# Mutating a nanobody against a HicB-like antitoxin

The target was a bacterial protein containing a HicB-like antitoxin domain.

Target sequence: MSTFAIIVERAEDGGYGAWSPDLPGCVALGDTPEETLQEMRQAIQGHLDVMRERGEPLPSPRTVIATTVDAA

Starting nanobody, numbered sequentially along the chain: EVQLVESGGRLVRTGGSLRLSCAASGFTFSDYALGWFRQAPGKEREVVAAISKSDTTTWHADFVKGRFTISRDNAKNTVYLQMNSLKPEDTAVYYCAATNDSRYLSVYNPDAYWGQGTQVTVSS

Predicted complex (target, then binder):
Amino acid sequence: MSTFAIIVERAEDGGYGAWSPDLPGCVALGDTPEETLQEMRQAIQGHLDVMRERGEPLPSPRTVIATTVDAA
Amino acid sequence: EVQLVESGGRLVRTGGSLRLSCAASGFTFSDYALGWFRQAPGKEREVVAAISKSDTTTWHADFVKGRFTISRDNAKNTVYLQMNSLKPEDTAVYYCAATNDSRYLSVYNPDAYWGQGTQVTVSS
Repeated sequence: MSTFAIIVERAEDGGYGAWSPDLPGCVALGDTPEETLQEMRQAIQGHLDVMRERGEPLPSPRTVIATTVDAA
Repeated sequence: EVQLVESGGRLVRTGGSLRLSCAASGFTFSDYALGWFRQAPGKEREVVAAISKSDTTTWHADFVKGRFTISRDNAKNTVYLQMNSLKPEDTAVYYCAATNDSRYLSVYNPDAYWGQGTQVTVSS
């Protein structure tokens, strides 16, 4: 039901990092954008699963869409 | 036996610089991804920066980009956070964390190791 946005960023050193605006305690690292995205999906699920197990209030994501546009 | 020990936190003025260190023991340091987290009073612990076990990939949160730099020295089993252009908003307890699960660093990862924290206070 809840959807969390993922931002995948190119690092200066050639790898990738991912984060979510609605989940500040969670980050993933990888060697390609696709790997990093998959790692971040798993990270978010694991983070929320532990919150549920502990009876902690789940975050209500506020991010609805994040996208890119071509620029000159 | 596993230990992560942060040091270097202190009171500094706005615009100052500080270098945090986290010395690790009891595990094979080069097999672990490292991160710095911070927690201000009454706020959630948040990720500040992360570095891969190969040290070829770093990530920094937007609120510190251009000001903070994570690095590691595997020969010294130590991870660093260089903090420049400090602001009062950077006041927090800073924690280092380590996980050999290279997929992610999370405040809720049960397999992660955590230090005790070091206090950074930035005065106006």

None of these binders was made or assayed, so every structure and outcome here is a prediction.

## Step 1: A33I

We began in the binder's CDR1, where A33, which had no stable contact with the target, became isoleucine. The mutation was predicted to be beneficial and was carried forward.

I33 made no stable contact either. Elsewhere, binder A50 gained packing on target V27 and binder Y104 on target Q42, while binder T57 left target Y16. The benefit may therefore have been indirect, with the larger side chain adjusting the neighboring loops.

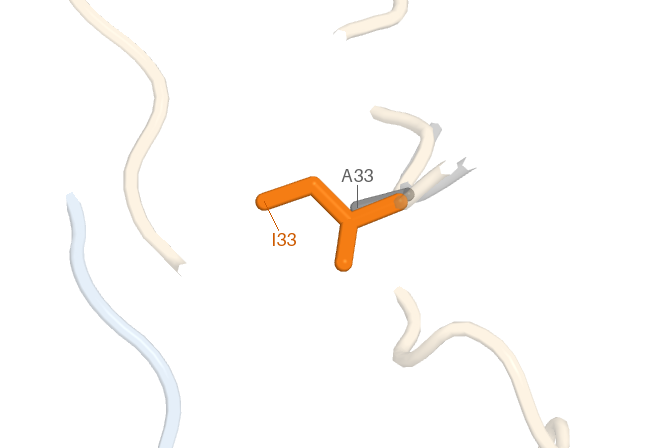
A33I, with the old side chain gray and the new one orange; target residues, blue in the close-ups, were too distant to draw here. The close-ups each come from a single predicted structure, whose polar contacts are dashed; the description keeps to bonds found in a majority of the models.

## Step 2: L105S

Next came CDR3, where L105 shared a backbone hydrogen bond with target V27. Serine here was predicted to be strongly deleterious, so leucine stayed.

S105 lost that bond and only grazed target G25 and C26. Serine has the same backbone groups as leucine, so the leucine side chain had perhaps helped hold them against the target's strand.

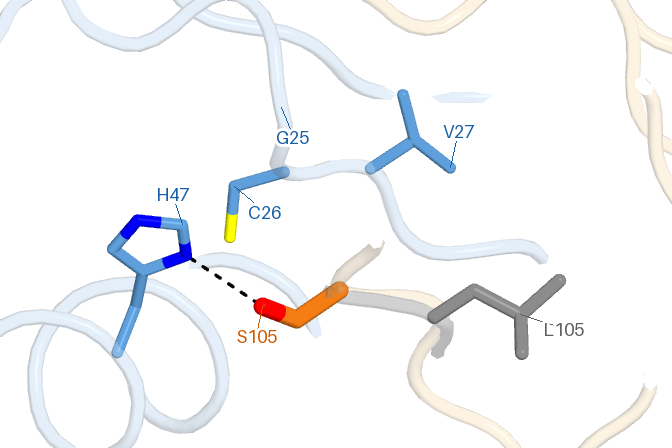
L105S beside target G25, C26, V27 and H47.

## Step 3: S52A+S106D

In CDR2, S52 brushed target L29, while S106 in CDR3 hydrogen-bonded to target H47. Compared with the best design so far, the pair came out neutral in the prediction and was not kept.

A52 still only brushed L29. D106 preserved the bond and packed against target C26 and H47, while binder Y108 lost its packing on target E56. Serine and aspartate can both accept a hydrogen bond from histidine, which may explain the tolerance.

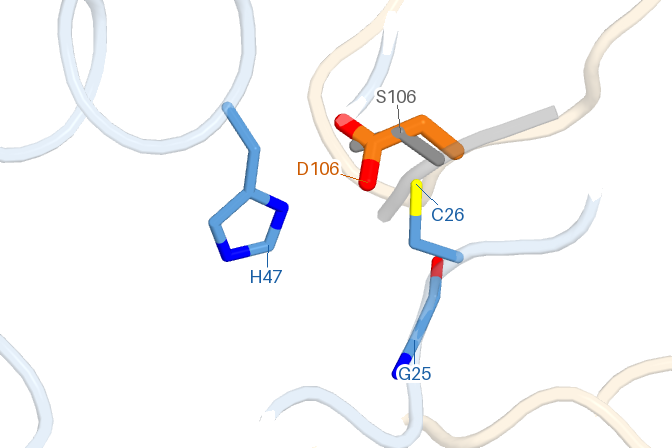
S106D with target G25, C26 and H47.

## Step 4: R103F+Y104R

Binder R103 had a backbone bond to target L29, salt bridges to D31 and E35, and packing on E39. Its neighbor Y104 lay against target A28, Q42 and A43. Replacing both was predicted to be deleterious, and the pair was dropped.

F103 kept the backbone bond but lost the salt bridges. R104 formed a salt bridge to E39 and a hydrogen bond to Q42, yet left A28. The new polar contacts apparently did not repay the losses, though neither mutation could be blamed alone.

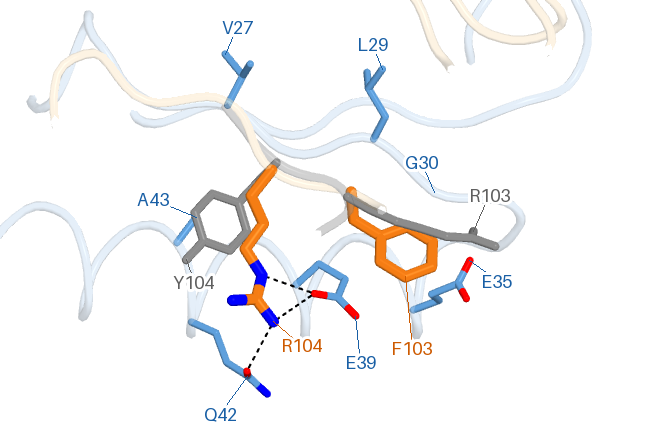
R103F+Y104R among target residues including L29, E35, E39, Q42 and A43.

## Step 5: S52L+T58W

Back in CDR2, S52 scarcely reached target L29, and T58 hydrogen-bonded to target D13. The predicted effect of this pair was strongly deleterious, and it was discarded.

L52 did pack against L29, but W58 gave up the D13 bonds for a glancing touch on target A11 and E12. Lost polar contacts or added bulk at either position could have been responsible.

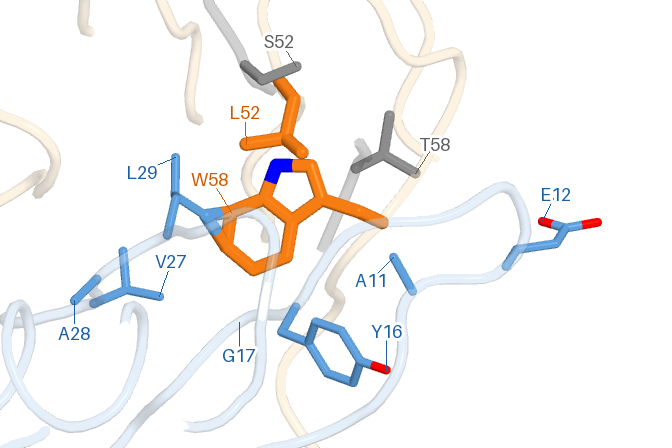
S52L+T58W near target residues including A11, E12 and L29.

## Step 6: T57R+R103K

Here binder T57 rested on target G15, and R103 paired with the target's acidic D31 and E35. Together the mutations were predicted to be deleterious, leaving the best design so far unchanged.

Yet K103 retained the salt bridges, and R57 added its own to D31, along with a backbone hydrogen bond to target D13. The contacts did not explain this result.

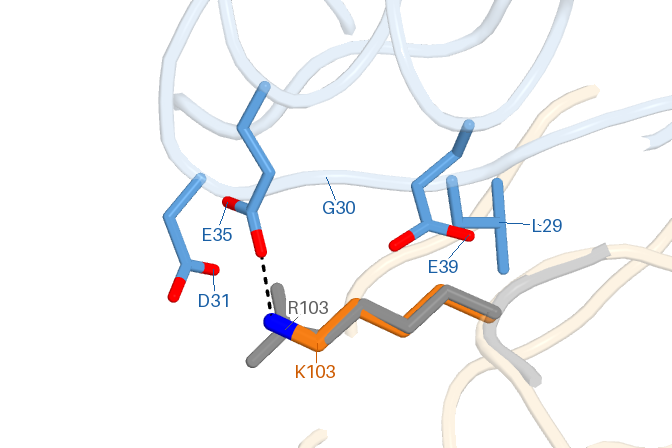
R103K facing target L29, G30, D31, E35 and E39.

## Step 7: A50T+L105A

A50 in CDR2 sat against target V27 and L29, and binder L105 bonded to the V27 backbone. This combination was predicted to be highly deleterious and went no further.

T50 touched V27 but no longer L29. A105 kept the backbone bond, so that bond alone was evidently insufficient. A branched residue may have fitted poorly at 50, or the loop may have missed leucine's bulk.

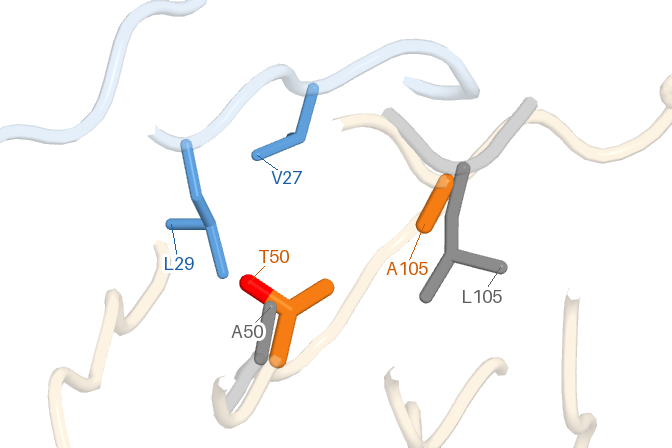
A50T+L105A with target V27 and L29.

## Step 8: Y104V

Now binder Y104 changed alone, giving up the ring that lay against target A28, Q42 and A43. Valine was predicted to be deleterious and was not retained.

Of those partners, V104 reached only A43. A short, branched side chain probably could not span the gap between the target's strand at A28 and its helix at Q42.

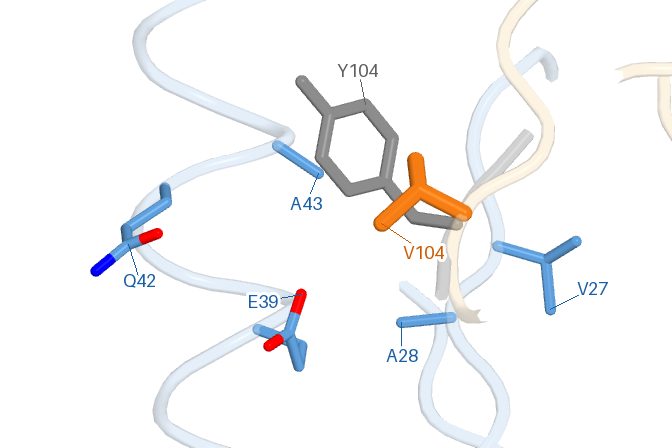
Y104V beside target V27, A28, E39, Q42 and A43.

## Step 9: L105W

We returned to binder L105, the backbone partner of target V27, this time with tryptophan. The prediction was strongly deleterious, and leucine remained.

W105 kept the bond and even packed on V27, but binder A50 lost its own contact with that residue. Since both serine and tryptophan fared badly alone, this position seemed to need leucine's particular size and shape.

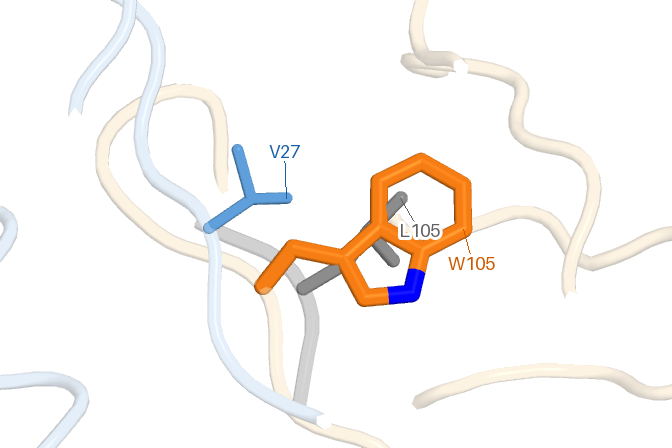
L105W next to target V27.

## Step 10: A50W+T57N

Both mutations fell in CDR2, where A50 touched target V27 and L29, and T57 touched target G15. They were predicted to be severely deleterious together and were set aside.

The complex could not be modelled reliably, so there were no new contacts to inspect. Crowding by tryptophan was a plausible cause, although T57N may have contributed.

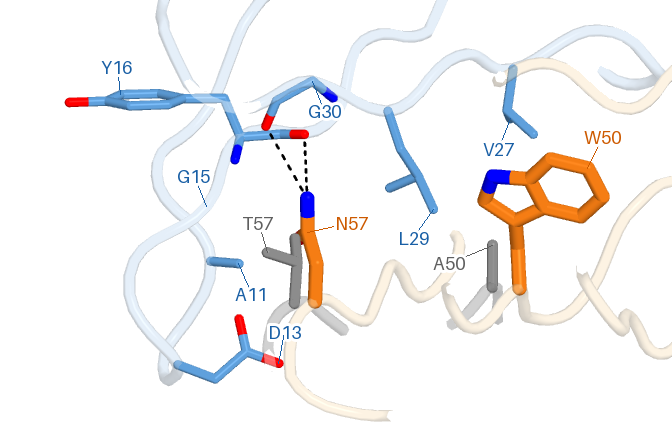
A50W+T57N with target residues including G15, V27 and L29.

## Step 11: R103K+Y108A

In CDR3, R103 faced the target's acidic patch, while Y108 covered target H47, V50, M51, R54 and E56 and hydrogen-bonded to E56. The pair was predicted to be neutral and was not adopted.

K103 kept the salt bridges and added packing on target E35 and a backbone hydrogen bond with E39. A108 touched only H47 and V50. Either tyrosine's outer contacts mattered little, or lysine offset their loss.

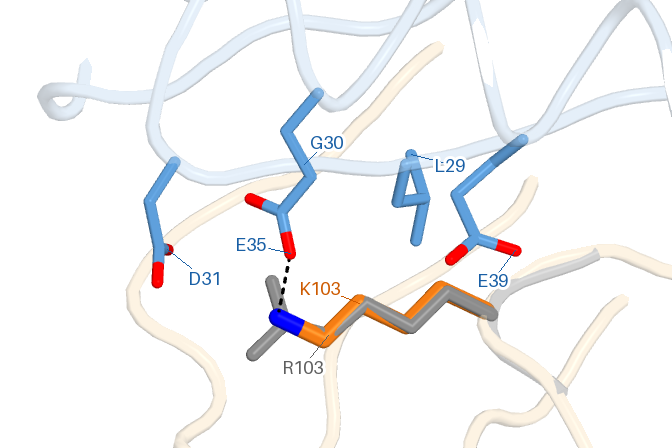
R103K alongside target L29, G30, D31, E35 and E39.

## Step 12: A50R+Y104N

Binder A50 met the hydrophobic target residues V27 and L29, and binder Y104 met target A28, Q42 and A43. These replacements had a strongly deleterious predicted effect and were dropped.

No trustworthy binding arrangement emerged. A long, charged arginine would probably suit that hydrophobic spot poorly, and asparagine lacked tyrosine's ring, but their effects could not be separated.

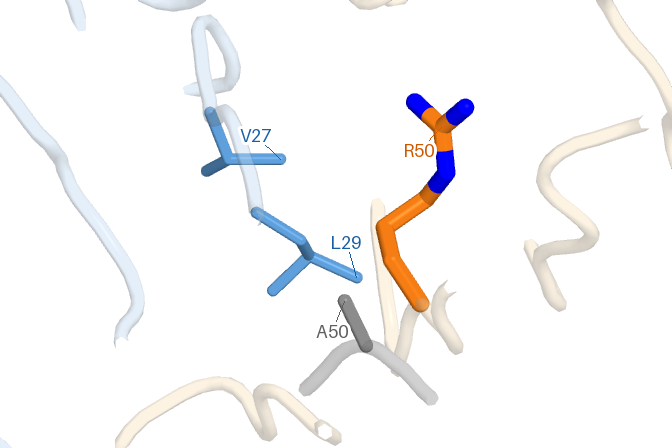
A50R by target V27 and L29.

## Step 13: T58H

Binder T58, hydrogen-bonded to target D13, next became histidine. This was predicted to be neutral, so threonine stayed.

H58 still bonded to D13 and made a backbone bond with target E12, while binder W59 gained packing on target E9. One polar arrangement seemed to substitute for another.

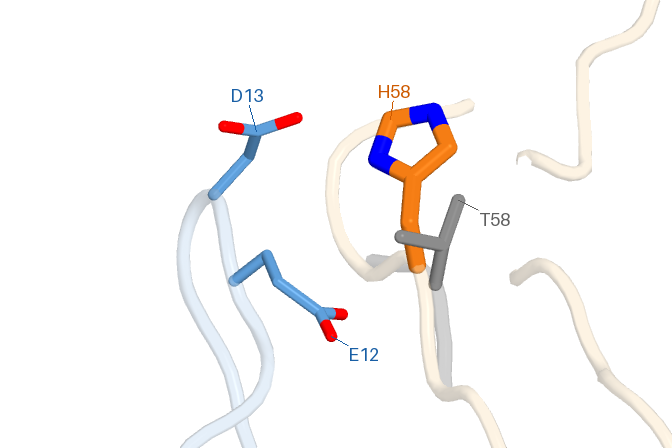
T58H with target E12 and D13.

## Step 14: A50L+L105V

These binder positions converged on target V27: A50 packed against it and L29, and L105 bonded to its backbone. The double mutation was predicted to be strongly deleterious and was left behind.

L50 and V105 preserved those contacts, so the contacts offered little explanation, although binder Y104 slipped off target Q42. Shape probably mattered here beyond simply being hydrophobic.

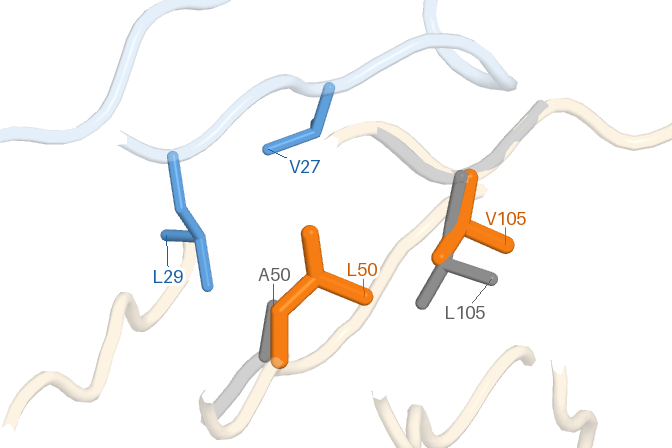
A50L+L105V beside target V27 and L29.

## Step 15: R103K+Y104H

In CDR3 again, R103 formed salt bridges with target D31 and E35, and Y104 rested on target A28, Q42 and A43. The pair was predicted to be beneficial and joined A33I in the best design so far.

K103 held the salt bridges and added a backbone hydrogen bond with target E39. H104 preserved tyrosine's packing and hydrogen-bonded to both the side chain and backbone of E39. A compact polar ring may have suited this site, though histidine was never tried without lysine.

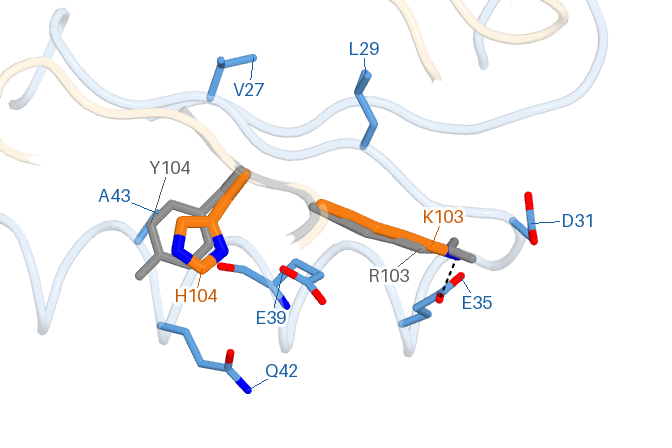
R103K+Y104H among target residues including D31, E35, E39, Q42 and A43.

## Step 16: V107A+Y108L

Further along CDR3, V107 packed on target G25 and bonded to its backbone. Y108 covered target H47, V50, M51 and R54 and hydrogen-bonded to E56. The prediction for this pair was beneficial, and both mutations were kept.

A107 preserved the G25 contacts. L108 gave up R54 and E56 but stayed on H47, V50 and M51. Leucine may have matched this largely hydrophobic helix face, or alanine may have eased the loop's fit.

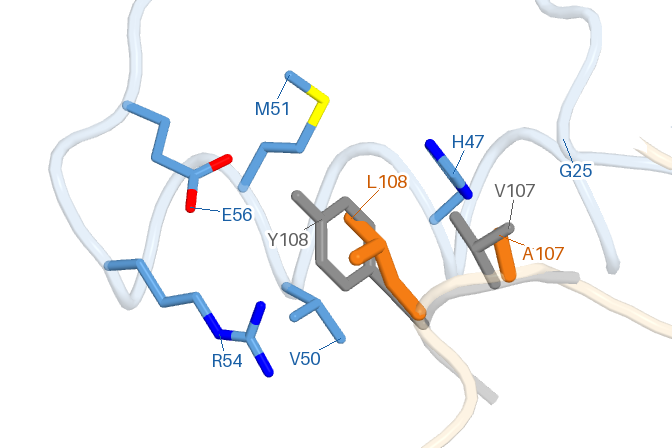
V107A+Y108L with target G25, H47, V50, M51, R54 and E56.

## The resulting design

The overall best carried A33I+R103K+Y104H+V107A+Y108L. Together these mutations were predicted to be strongly beneficial relative to the start, and the interface was modelled with confidence.

Final sequence: EVQLVESGGRLVRTGGSLRLSCAASGFTFSDYILGWFRQAPGKEREVVAAISKSDTTTWHADFVKGRFTISRDNAKNTVYLQMNSLKPEDTAVYYCAATNDSKHLSALNPDAYWGQGTQVTVSS

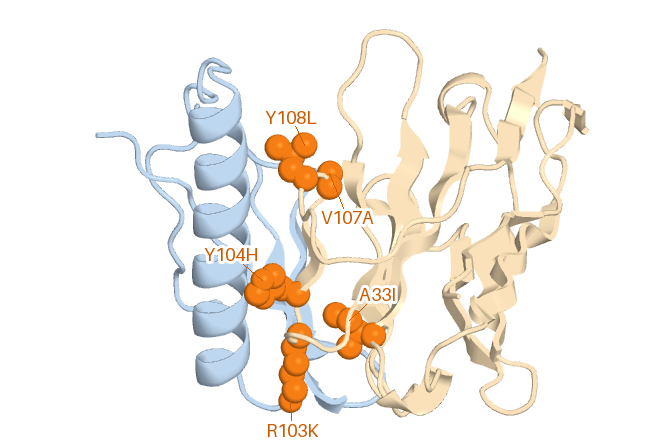
The whole final complex, with the target pale blue, the binder pale orange and the mutated side chains as orange spheres.

## What this target wanted from a binder

So what did the predictions favor? At the center was a CDR3 whose backbone at 103, 105 and 107 bonded to target L29, V27 and G25. Around that pairing, they favored a positive residue at 103 for target D31 and E35, and a ring at 104, best as histidine alongside K103. They also favored leucine at 105, a hydrogen-bonding partner for target H47 at 106, and alanine at 107 together with leucine at 108.

Outside CDR3, the predictions favored isoleucine at 33 and accepted threonine or histidine at 58. Binder V47 and W59 packed on target V27, and binder K65 formed a salt bridge with target E9, though none of these was varied.

They argued most strongly against replacing L105 or enlarging A50, with the caveat that A50 never changed alone. Designs that lost the ring at 104 or the charge at 103 also fell back, as did the bulky pair at 52 and 58. Added contacts were no guarantee of better predicted binding, and a close fit around target V27 appeared to matter more.